A minibinder for a group 1 truncated hemoglobin

The starting design is a 77-residue minibinder of three helices that has no dependable placement on its target, a group 1 truncated hemoglobin from Planctomycetota. All structures and outcomes here come from model predictions, and none is measured.

Target sequence: MNDESKELFERLGGTEAIAEIVNEMYRRVLADEELGPFFKDIPMDRVRKMQLQFLASALDGPVEYTGAELSSVHAGRGITSRHFAKFCGHFADAMEDCGASKRDVDDALARLATYKDKITGDSNVDG

Starting design: GKSLKERLKEVSERANKFVEKVDKEEKSKEFSSKKDKALSILFGMQLPFAKSLLNKDASDEELKDAIEFFSEFLEKA

Co-folded model of the target and the binder:
């Protein structure tokens, strides 16, 4: 019997663990030759804070907010799958560096892929 | 003055328009800088969260944080 009430967020160690992962993810983004130059002059404290909130929402259940109403054709089309995939890759690498199990990394990526579908514009196909 | 929710709605609408502009440029094969594409991605990731804050009893701190995020990055757009 699996403990279905314990969400991935809690299994990873809650807010403190996610903050450590976000710090490592940020380090990797700055080192990325394509993304890094964009973020060197950005106040990254605010980006990290908002990314922590975003990841906590995406990894914690219940996911009561949905992107359906908020991921309208207009909003969803602003997030390209390529750049979202780069962020997910850095997130996965950061999780591994922080000791997350392979299963938890895979679970997190699956949740982010589902979340991406709500906000990237894949939902704008066929109306 | 405007309420925090009104301010968040205004800046998030501006961010959404920026996202739409970048999307239109890509569809028409007009130039979009790497910076503009990165900002569009950041806005796109945070717009659903902002809409969630507008639809609940969000704290002033949550609303201010979101307003500051969009305002700061809109200045860079």
């Amino acid at each position: 019997m699996n403990d279905e009430s314990k969400e991935l967020f809690e299994r990873l160690g809650g807010t403190e663990a996610i903050a450590e992962i976000v710090n490592e993810m940020y380090r990797r983004v700055l080192a990325d030759e394509e993304l890094g130059p964009f973020f060197k002059d950005i106040p990254m404290d605010r980006v990290r804070k908002m990314q922590l909130q975003f990841l906590a929402s995406a990894l914690d259940g219940p996911v009561e907010y949905t992107g359906a109403e908020l991921s309208s054709v207009h909003a969803g089309r602003g997030i390209t799958s390529r750049h979202f995939a780069k962020f997910c890759g850095h997130f996965a690498d950061a999780m591994e560096d922080c000791g997350a199990s392979k299963r938890d990394v895979d679970d997190a990526l699956a949740r982010l892929a589902t979340y991406k579908d709500k906000i990237t514009g894949d939902s704008n196909v066929d109306g | 003055g405007k309420s925090l929710k009104e301010r968040l709605k205004e800046v998030s609408e501006r961010a959404n328009k920026f996202v739409e502009k970048v999307d239109k440029e890509e569809k028409s094969k007009e130039f979009s800088s790497k910076k503009d594409k990165a900002l569009s991605i950041l806005f796109g990731m945070q717009l659903p969260f902002a809409k969630s804050l507008l639809n609940k009893d969000a704290s002033d701190e949550e609303l201010k944080d979101a307003i500051e995020f969009f305002s700061e990055f809109l200045e860079k757009a």

Mutations are always in the binder, and target residues are marked as such. Each mutant is built on the current lead, initially the starting design, and compared with it.

1. Phenylalanine goes in place of both Asn16 and Lys34, and isoleucine in place of Lys35, none of which has defined contacts. These mutations make the design bind worse in the prediction. The mutant also lacks a reliable placement, so contacts cannot explain the result.

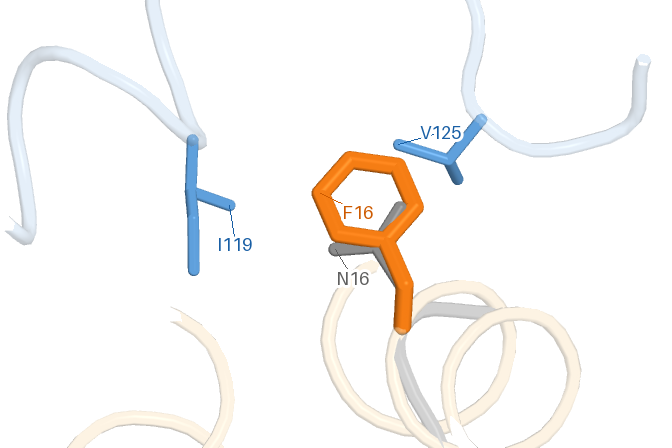
Phenylalanine (orange) in place of Asn16 (gray, old binder overlaid on the new pose), with target Ile119 and Val125 (blue). These views use one predicted model apiece and draw its polar contacts as dashes; a bond that most other predictions lack is treated as absent in the text.

2. Helix 2 takes isoleucine in place of Met45 and phenylalanine in place of Gln46, neither previously having defined partners. For predicted binding, the pair is highly beneficial, and this becomes the current lead. Ile45 meets target Phe84 and Phe87, while Phe46 lies against target Val47, Met50, Gln51 and Phe54. Together they probably anchor the helix on this largely nonpolar surface.

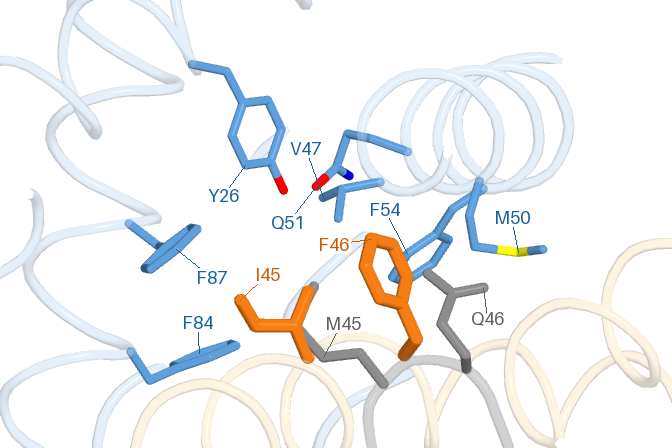
Isoleucine and phenylalanine in place of Met45 and Gln46, with target Met50, Phe54, Phe84 and Phe87.

3. Arginine goes in place of Glu26, alanine in place of Pro48 and leucine in place of Phe69. The originals touch, respectively, target Ile79; Tyr115 and Ile119; and Val47 and Met50. Per the model, this probably impairs recognition severely. No reliable placement remains, perhaps because packing is disturbed on all three helices.

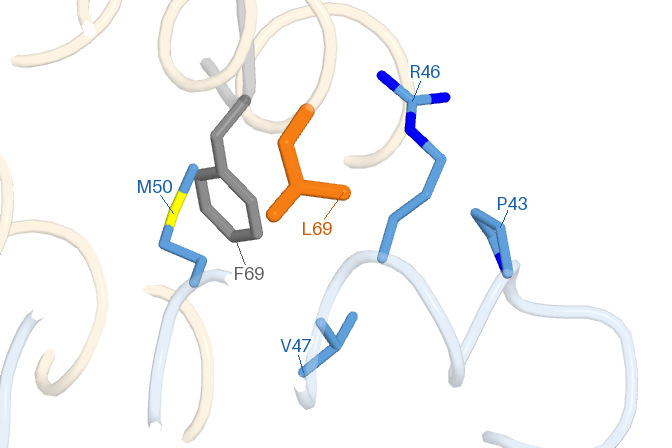
Leucine in place of Phe69, with target Arg46, Val47 and Met50.

4. Aspartate goes in place of Val19, which grazes target Arg77, and leucine in place of Ile45, which touches target Phe84 and Phe87. The mutant is predicted to bind about as strongly as the current lead and is not kept. Leu45 meets target Ile79 and Phe87, and binder Glu20 gains a salt bridge to target Arg77. Lost packing on target Phe38 and Phe39 may offset the gains.

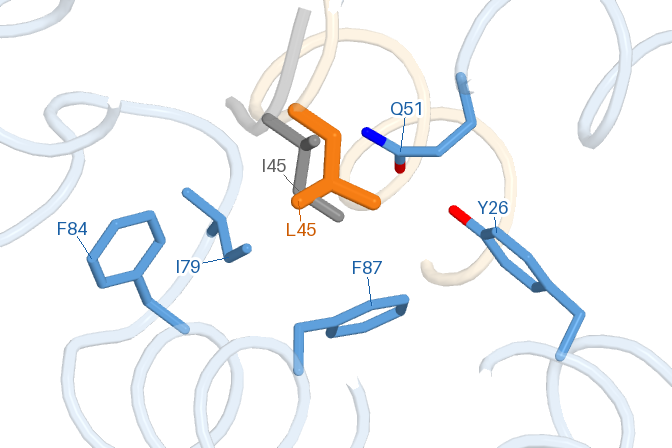
Leucine in place of Ile45, with target Ile79, Phe84 and Phe87.

5. This mutant has tryptophan in place of Leu42, which touches target Phe39 and Val47, and arginine in place of Lys76, which touches target Pro43. Its affinity is estimated to be far lower than the current lead's. Trp42 additionally reaches target Tyr26 and Ile42, but the binder shifts and loses packing elsewhere, suggesting the ring is too bulky.

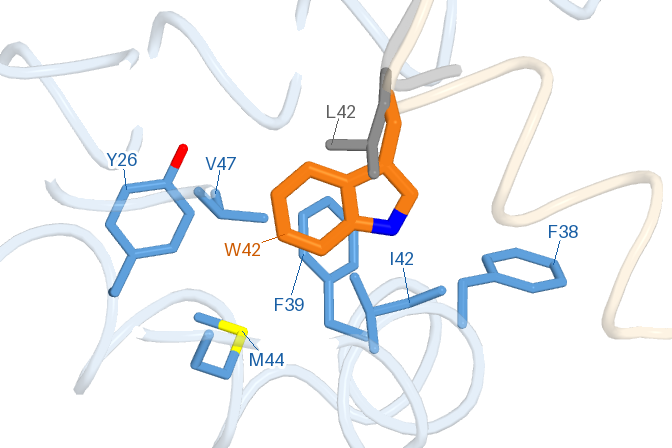
Tryptophan in place of Leu42, with target Tyr26, Phe39, Ile42 and Val47.

6. Proline goes in place of Phe46, on the target's Met50 and Phe54 patch, and phenylalanine in place of Pro48, beside target Tyr115 and Ile119. The mutations make predicted binding far worse. The binder no longer docks reliably, plausibly because the new proline removes an anchoring ring and distorts helix 2.

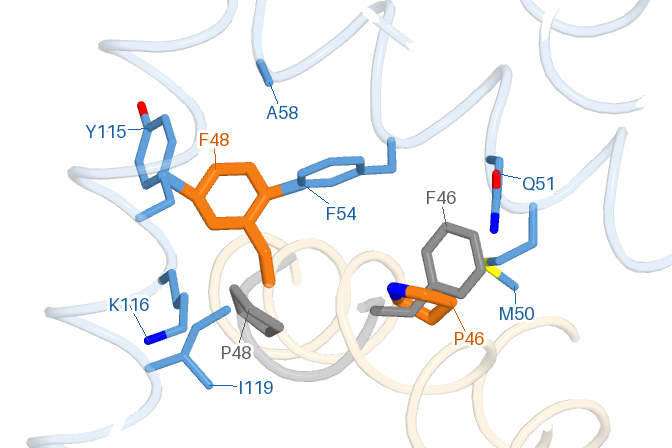
Proline and phenylalanine in place of Phe46 and Pro48, with target Met50, Phe54 and Tyr115.

7. Asparagine goes in place of Ser52, which brushes target Tyr115, and glutamine in place of Phe69, which covers target Val47 and Met50. For modelled binding, this is highly detrimental. Placement becomes uncertain, as in mutant 3, and the shared loss of Phe69 suggests that its ring matters.

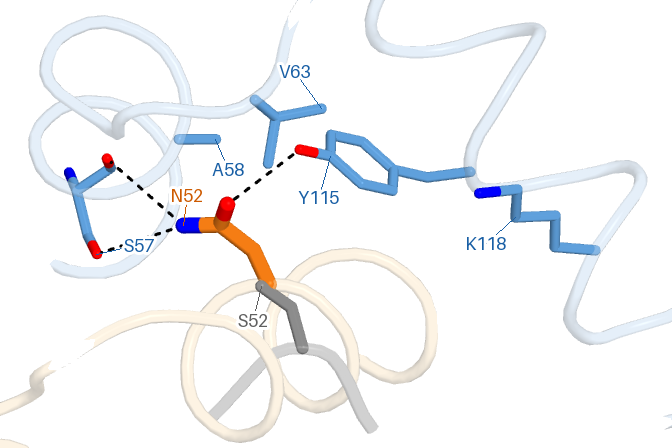
Asparagine in place of Ser52, with target Ser57 and Tyr115.

8. Asparagine goes in place of Lys37, next to target Phe38, and leucine in place of Phe49, which spans target Met50, Gln53, Phe54 and Ser57. Per the model, recognition probably suffers greatly. The binder shifts, Asn37 meets target His83, and Leu49 retains only target Phe54. Leucine may be too small to cover this patch.

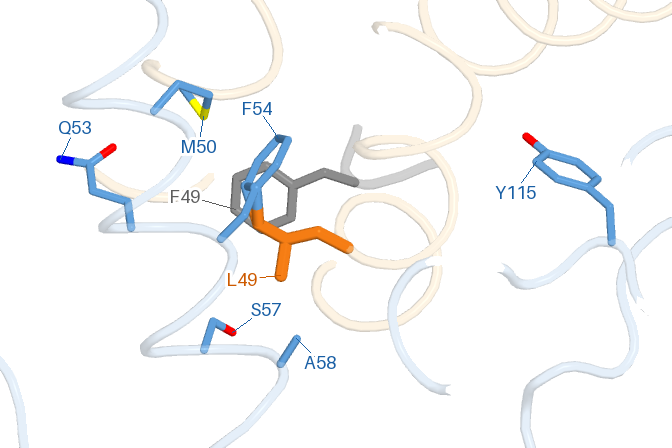
Leucine in place of Phe49, with target Met50, Gln53, Phe54 and Ser57.

9. Aspartate goes in place of Lys34, which touches target Phe38, and glycine in place of Ala38, which touches target Phe38, Phe39 and Ile42. In the model, this mutant seems to bind more strongly than the current lead, and replaces it. Asp34 rests on target Pro37 and Phe38. Gly38 makes little contact but may let the helix settle closer, since binder Leu39 and Leu42 now reach target Ile42, and binder Ile41 reaches target Phe38.

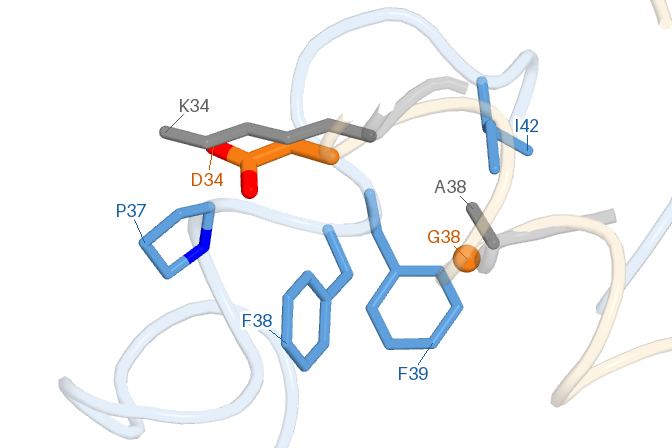
Aspartate and glycine in place of Lys34 and Ala38, with target Pro37, Phe38, Phe39 and Ile42.

10. Isoleucine goes in place of Phe46, histidine in place of Leu47 and leucine in place of Glu72. Phe46 occupies its patch around target Met50, Leu47 has no lasting contact, and Glu72 forms a salt bridge with target Arg46. Estimated affinity is far below the current lead's. The binder shifts, Ile46 keeps only target Met50, and Leu72 touches target Pro43. Losing the ring and the charge pair is the likely cost.

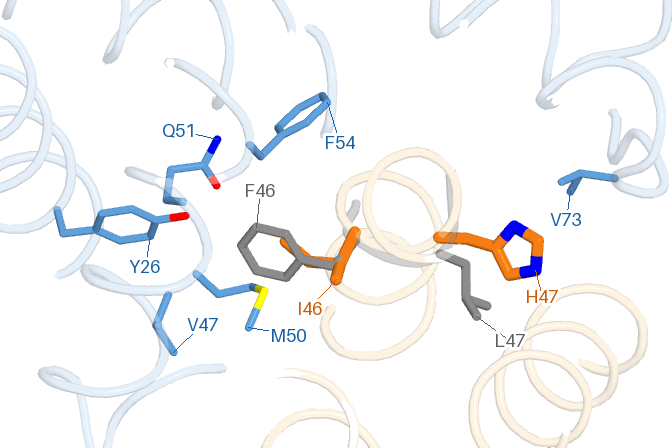
Isoleucine and histidine in place of Phe46 and Leu47, with target Val47, Met50 and Phe54.

11. Methionine goes in place of Ile41, which sits among target Phe38, Phe39, Ile79, His83 and Phe87, and valine in place of Leu53, which has no stable partner. This makes the design bind worse in the model. Met41 gains target Leu35 but loses target Phe38 and Ile79. Its flexible chain may fit less snugly, although valine could also weaken the helix.

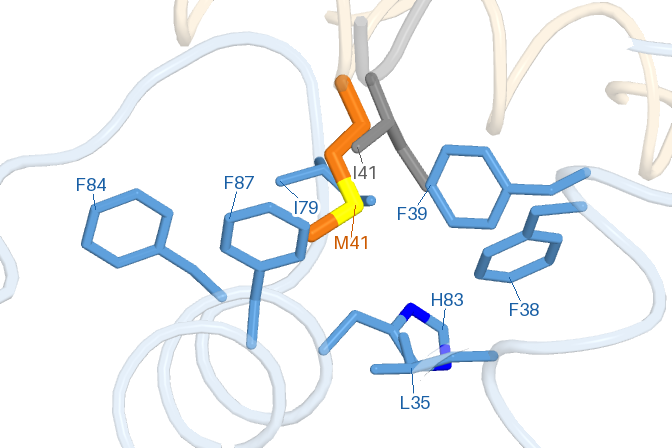
Methionine in place of Ile41, with target Leu35, Phe39, His83 and Phe87.

12. Leucine goes in place of Ile41, and tyrosine in place of both Gly44 and Phe49. Ile41 sits in the aromatic cluster just described, Gly44 has no lasting contact, and Phe49 covers the patch around target Phe54. For predicted binding, the set is beneficial, and it is carried forward. The binder shifts, setting Leu41 against target Phe39, His83 and Phe84, and Tyr49 against target Met50, Gln53 and Phe54. Tyr44 lies on target Thr80, Ser81, Phe84 and Lys116, hydrogen-bonding to the lysine, while binder Asp23 gains hydrogen bonds to target Thr80. Filling the space at position 44 plausibly helps, though its effect is not isolated.

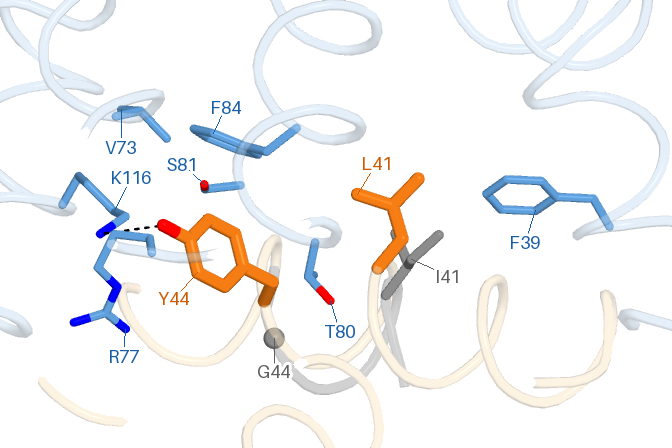
Leucine and tyrosine in place of Ile41 and Gly44, with target Phe39, Thr80, Phe84 and Lys116.

13. Alanine goes in place of both Ser40 and Lys51, and histidine in place of Ser52. Ser40 hydrogen-bonds to target Thr80, while the other two touch target Ile119 and Tyr115, respectively. Per the model, the mutations probably impair recognition. His52 adds a hydrogen bond to target Ser57, apparently too little compensation for alanines that only graze the old partners.

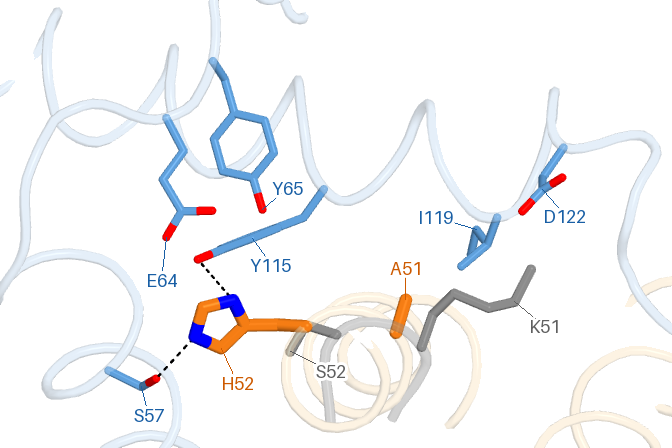
Alanine and histidine in place of Lys51 and Ser52, with target Ser57, Tyr115 and Ile119.

14. Histidine goes in place of Leu41, which touches target Phe39, His83 and Phe84, and tryptophan in place of Phe46, on the patch around target Met50. The mutant is expected to bind much less strongly than the current lead. His41 hydrogen-bonds to the target backbone but leaves target Phe39, and Trp46 loses target Gln51. Burying a polar ring while enlarging an anchor may spoil the fit.

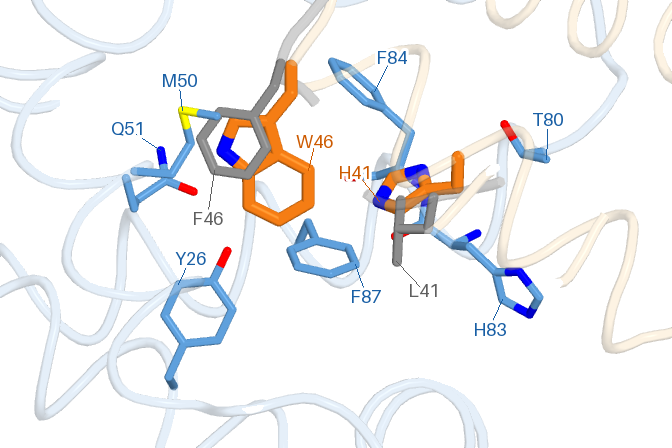
Histidine and tryptophan in place of Leu41 and Phe46, with target Met50, His83 and Phe84.

15. Phenylalanine goes in place of Asp34, tyrosine in place of Leu42 and asparagine in place of Tyr44. The originals touch, respectively, target Pro37 and Phe38; Phe39, Ile42 and Val47; and Thr80, Ser81, Phe84 and Lys116. Affinity is estimated to be far lower than the current lead's. Phe34 keeps the same partners, Tyr42 gains a backbone hydrogen bond but loses target Val47, and Asn44 retains only target Phe84. The lost packing probably contributes.

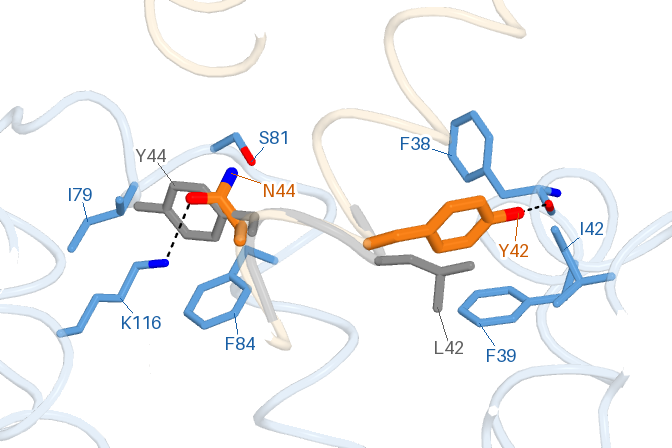
Tyrosine and asparagine in place of Leu42 and Tyr44, with target Phe38, Phe84 and Lys116.

16. Aspartate goes in place of Tyr44, methionine in place of Ile45 and leucine in place of Phe46, a stretch whose partners include target Lys116, Phe84 and Met50. The mutations make computed binding worse. Asp44 forms salt bridges with target Arg77 and Lys116, Met45 keeps the same partners, and Leu46 loses target Val47 and Gln51. The charge pairs apparently cannot make up for the missing rings.

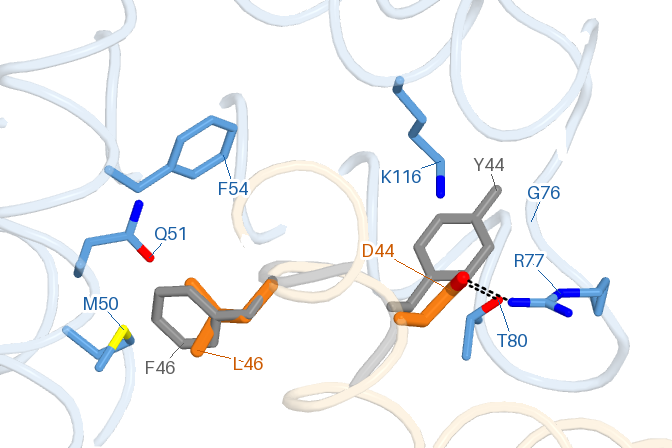
Aspartate and leucine in place of Tyr44 and Phe46, with target Met50, Phe54, Arg77 and Lys116.

17. Methionine goes in place of Phe73, which touches target Ile42 and Pro43, and leucine in place of Lys76, which skims target Pro43. For predicted binding, the pair is neutral, and the current lead stays. Both new side chains rest on target Pro43, suggesting that this edge accepts various nonpolar shapes.

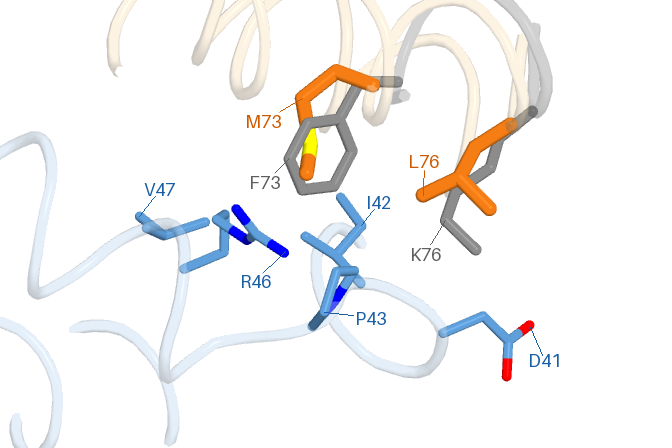
Methionine and leucine in place of Phe73 and Lys76, with target Ile42 and Pro43.

18. Threonine goes in place of Leu41, aspartate in place of Tyr44 and valine in place of Phe69, whose partners include target Phe39, Lys116 and Met50, respectively. Per the model, this probably impairs recognition severely. The binder shifts, Thr41 loses target Phe39, and Asp44 makes only a salt bridge to target Arg77, while Val69 keeps the old partners. Smaller side chains probably bury less nonpolar surface.

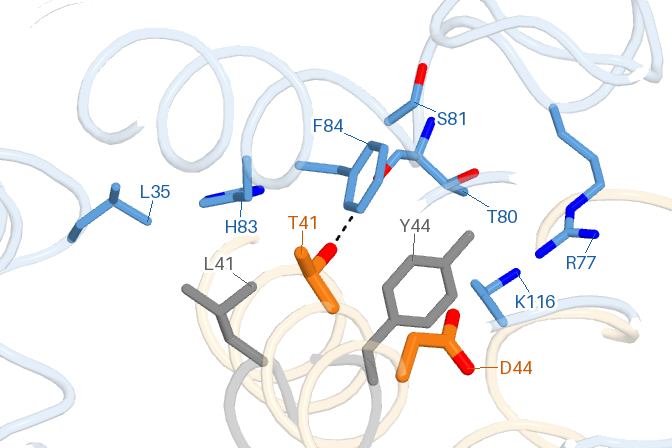
Threonine and aspartate in place of Leu41 and Tyr44, with target Arg77, Thr80, His83 and Phe84.

The best design is mutant 12, which combines Asp34, Gly38, Leu41, Tyr44, Ile45, Phe46 and Tyr49. It is predicted to bind far better than the starting design, through a confidently modelled interface.

Final design: GKSLKERLKEVSERANKFVEKVDKEEKSKEFSSDKDKGLSLLFYIFLPYAKSLLNKDASDEELKDAIEFFSEFLEKA

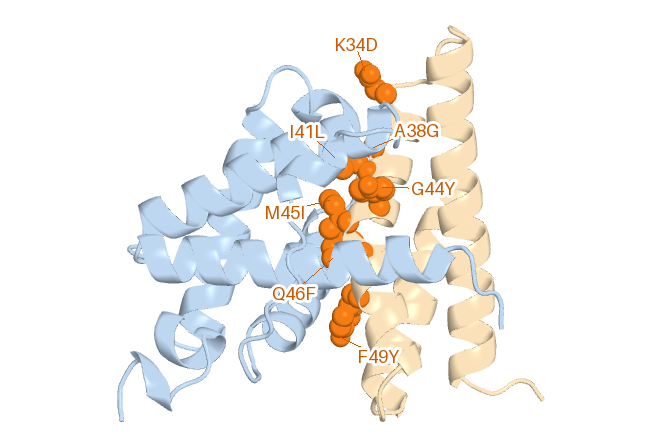
The final complex, with the target pale blue, the binder pale orange and side chains that differ from the start as orange spheres.

The predictions favor a nonpolar face on helix 2, laid across target Phe39, Met50, Phe54, Phe84 and Phe87. Because mutations come in groups, preferences at single positions are inferred. The binder's core does best with leucine or isoleucine at 41 and 45, leucine at 42, phenylalanine at 46 and an aromatic ring at 49. Tyrosine at 44 adds packing and a hydrogen bond, and glycine at 38, alongside aspartate at 34, seems to allow a close approach. Binder Phe69 extends the nonpolar surface, Glu72 pairs with target Arg46, and binder Asp23 and Ser40 hydrogen-bond to target Thr80.

The predictions disfavor bulky rings at binder position 42, polar residues at 41, small polar residues in place of Tyr44, and the replacements tried for Phe46 and Phe69. In these mutants, new hydrogen bonds and salt bridges do not appear to repay lost packing in the core.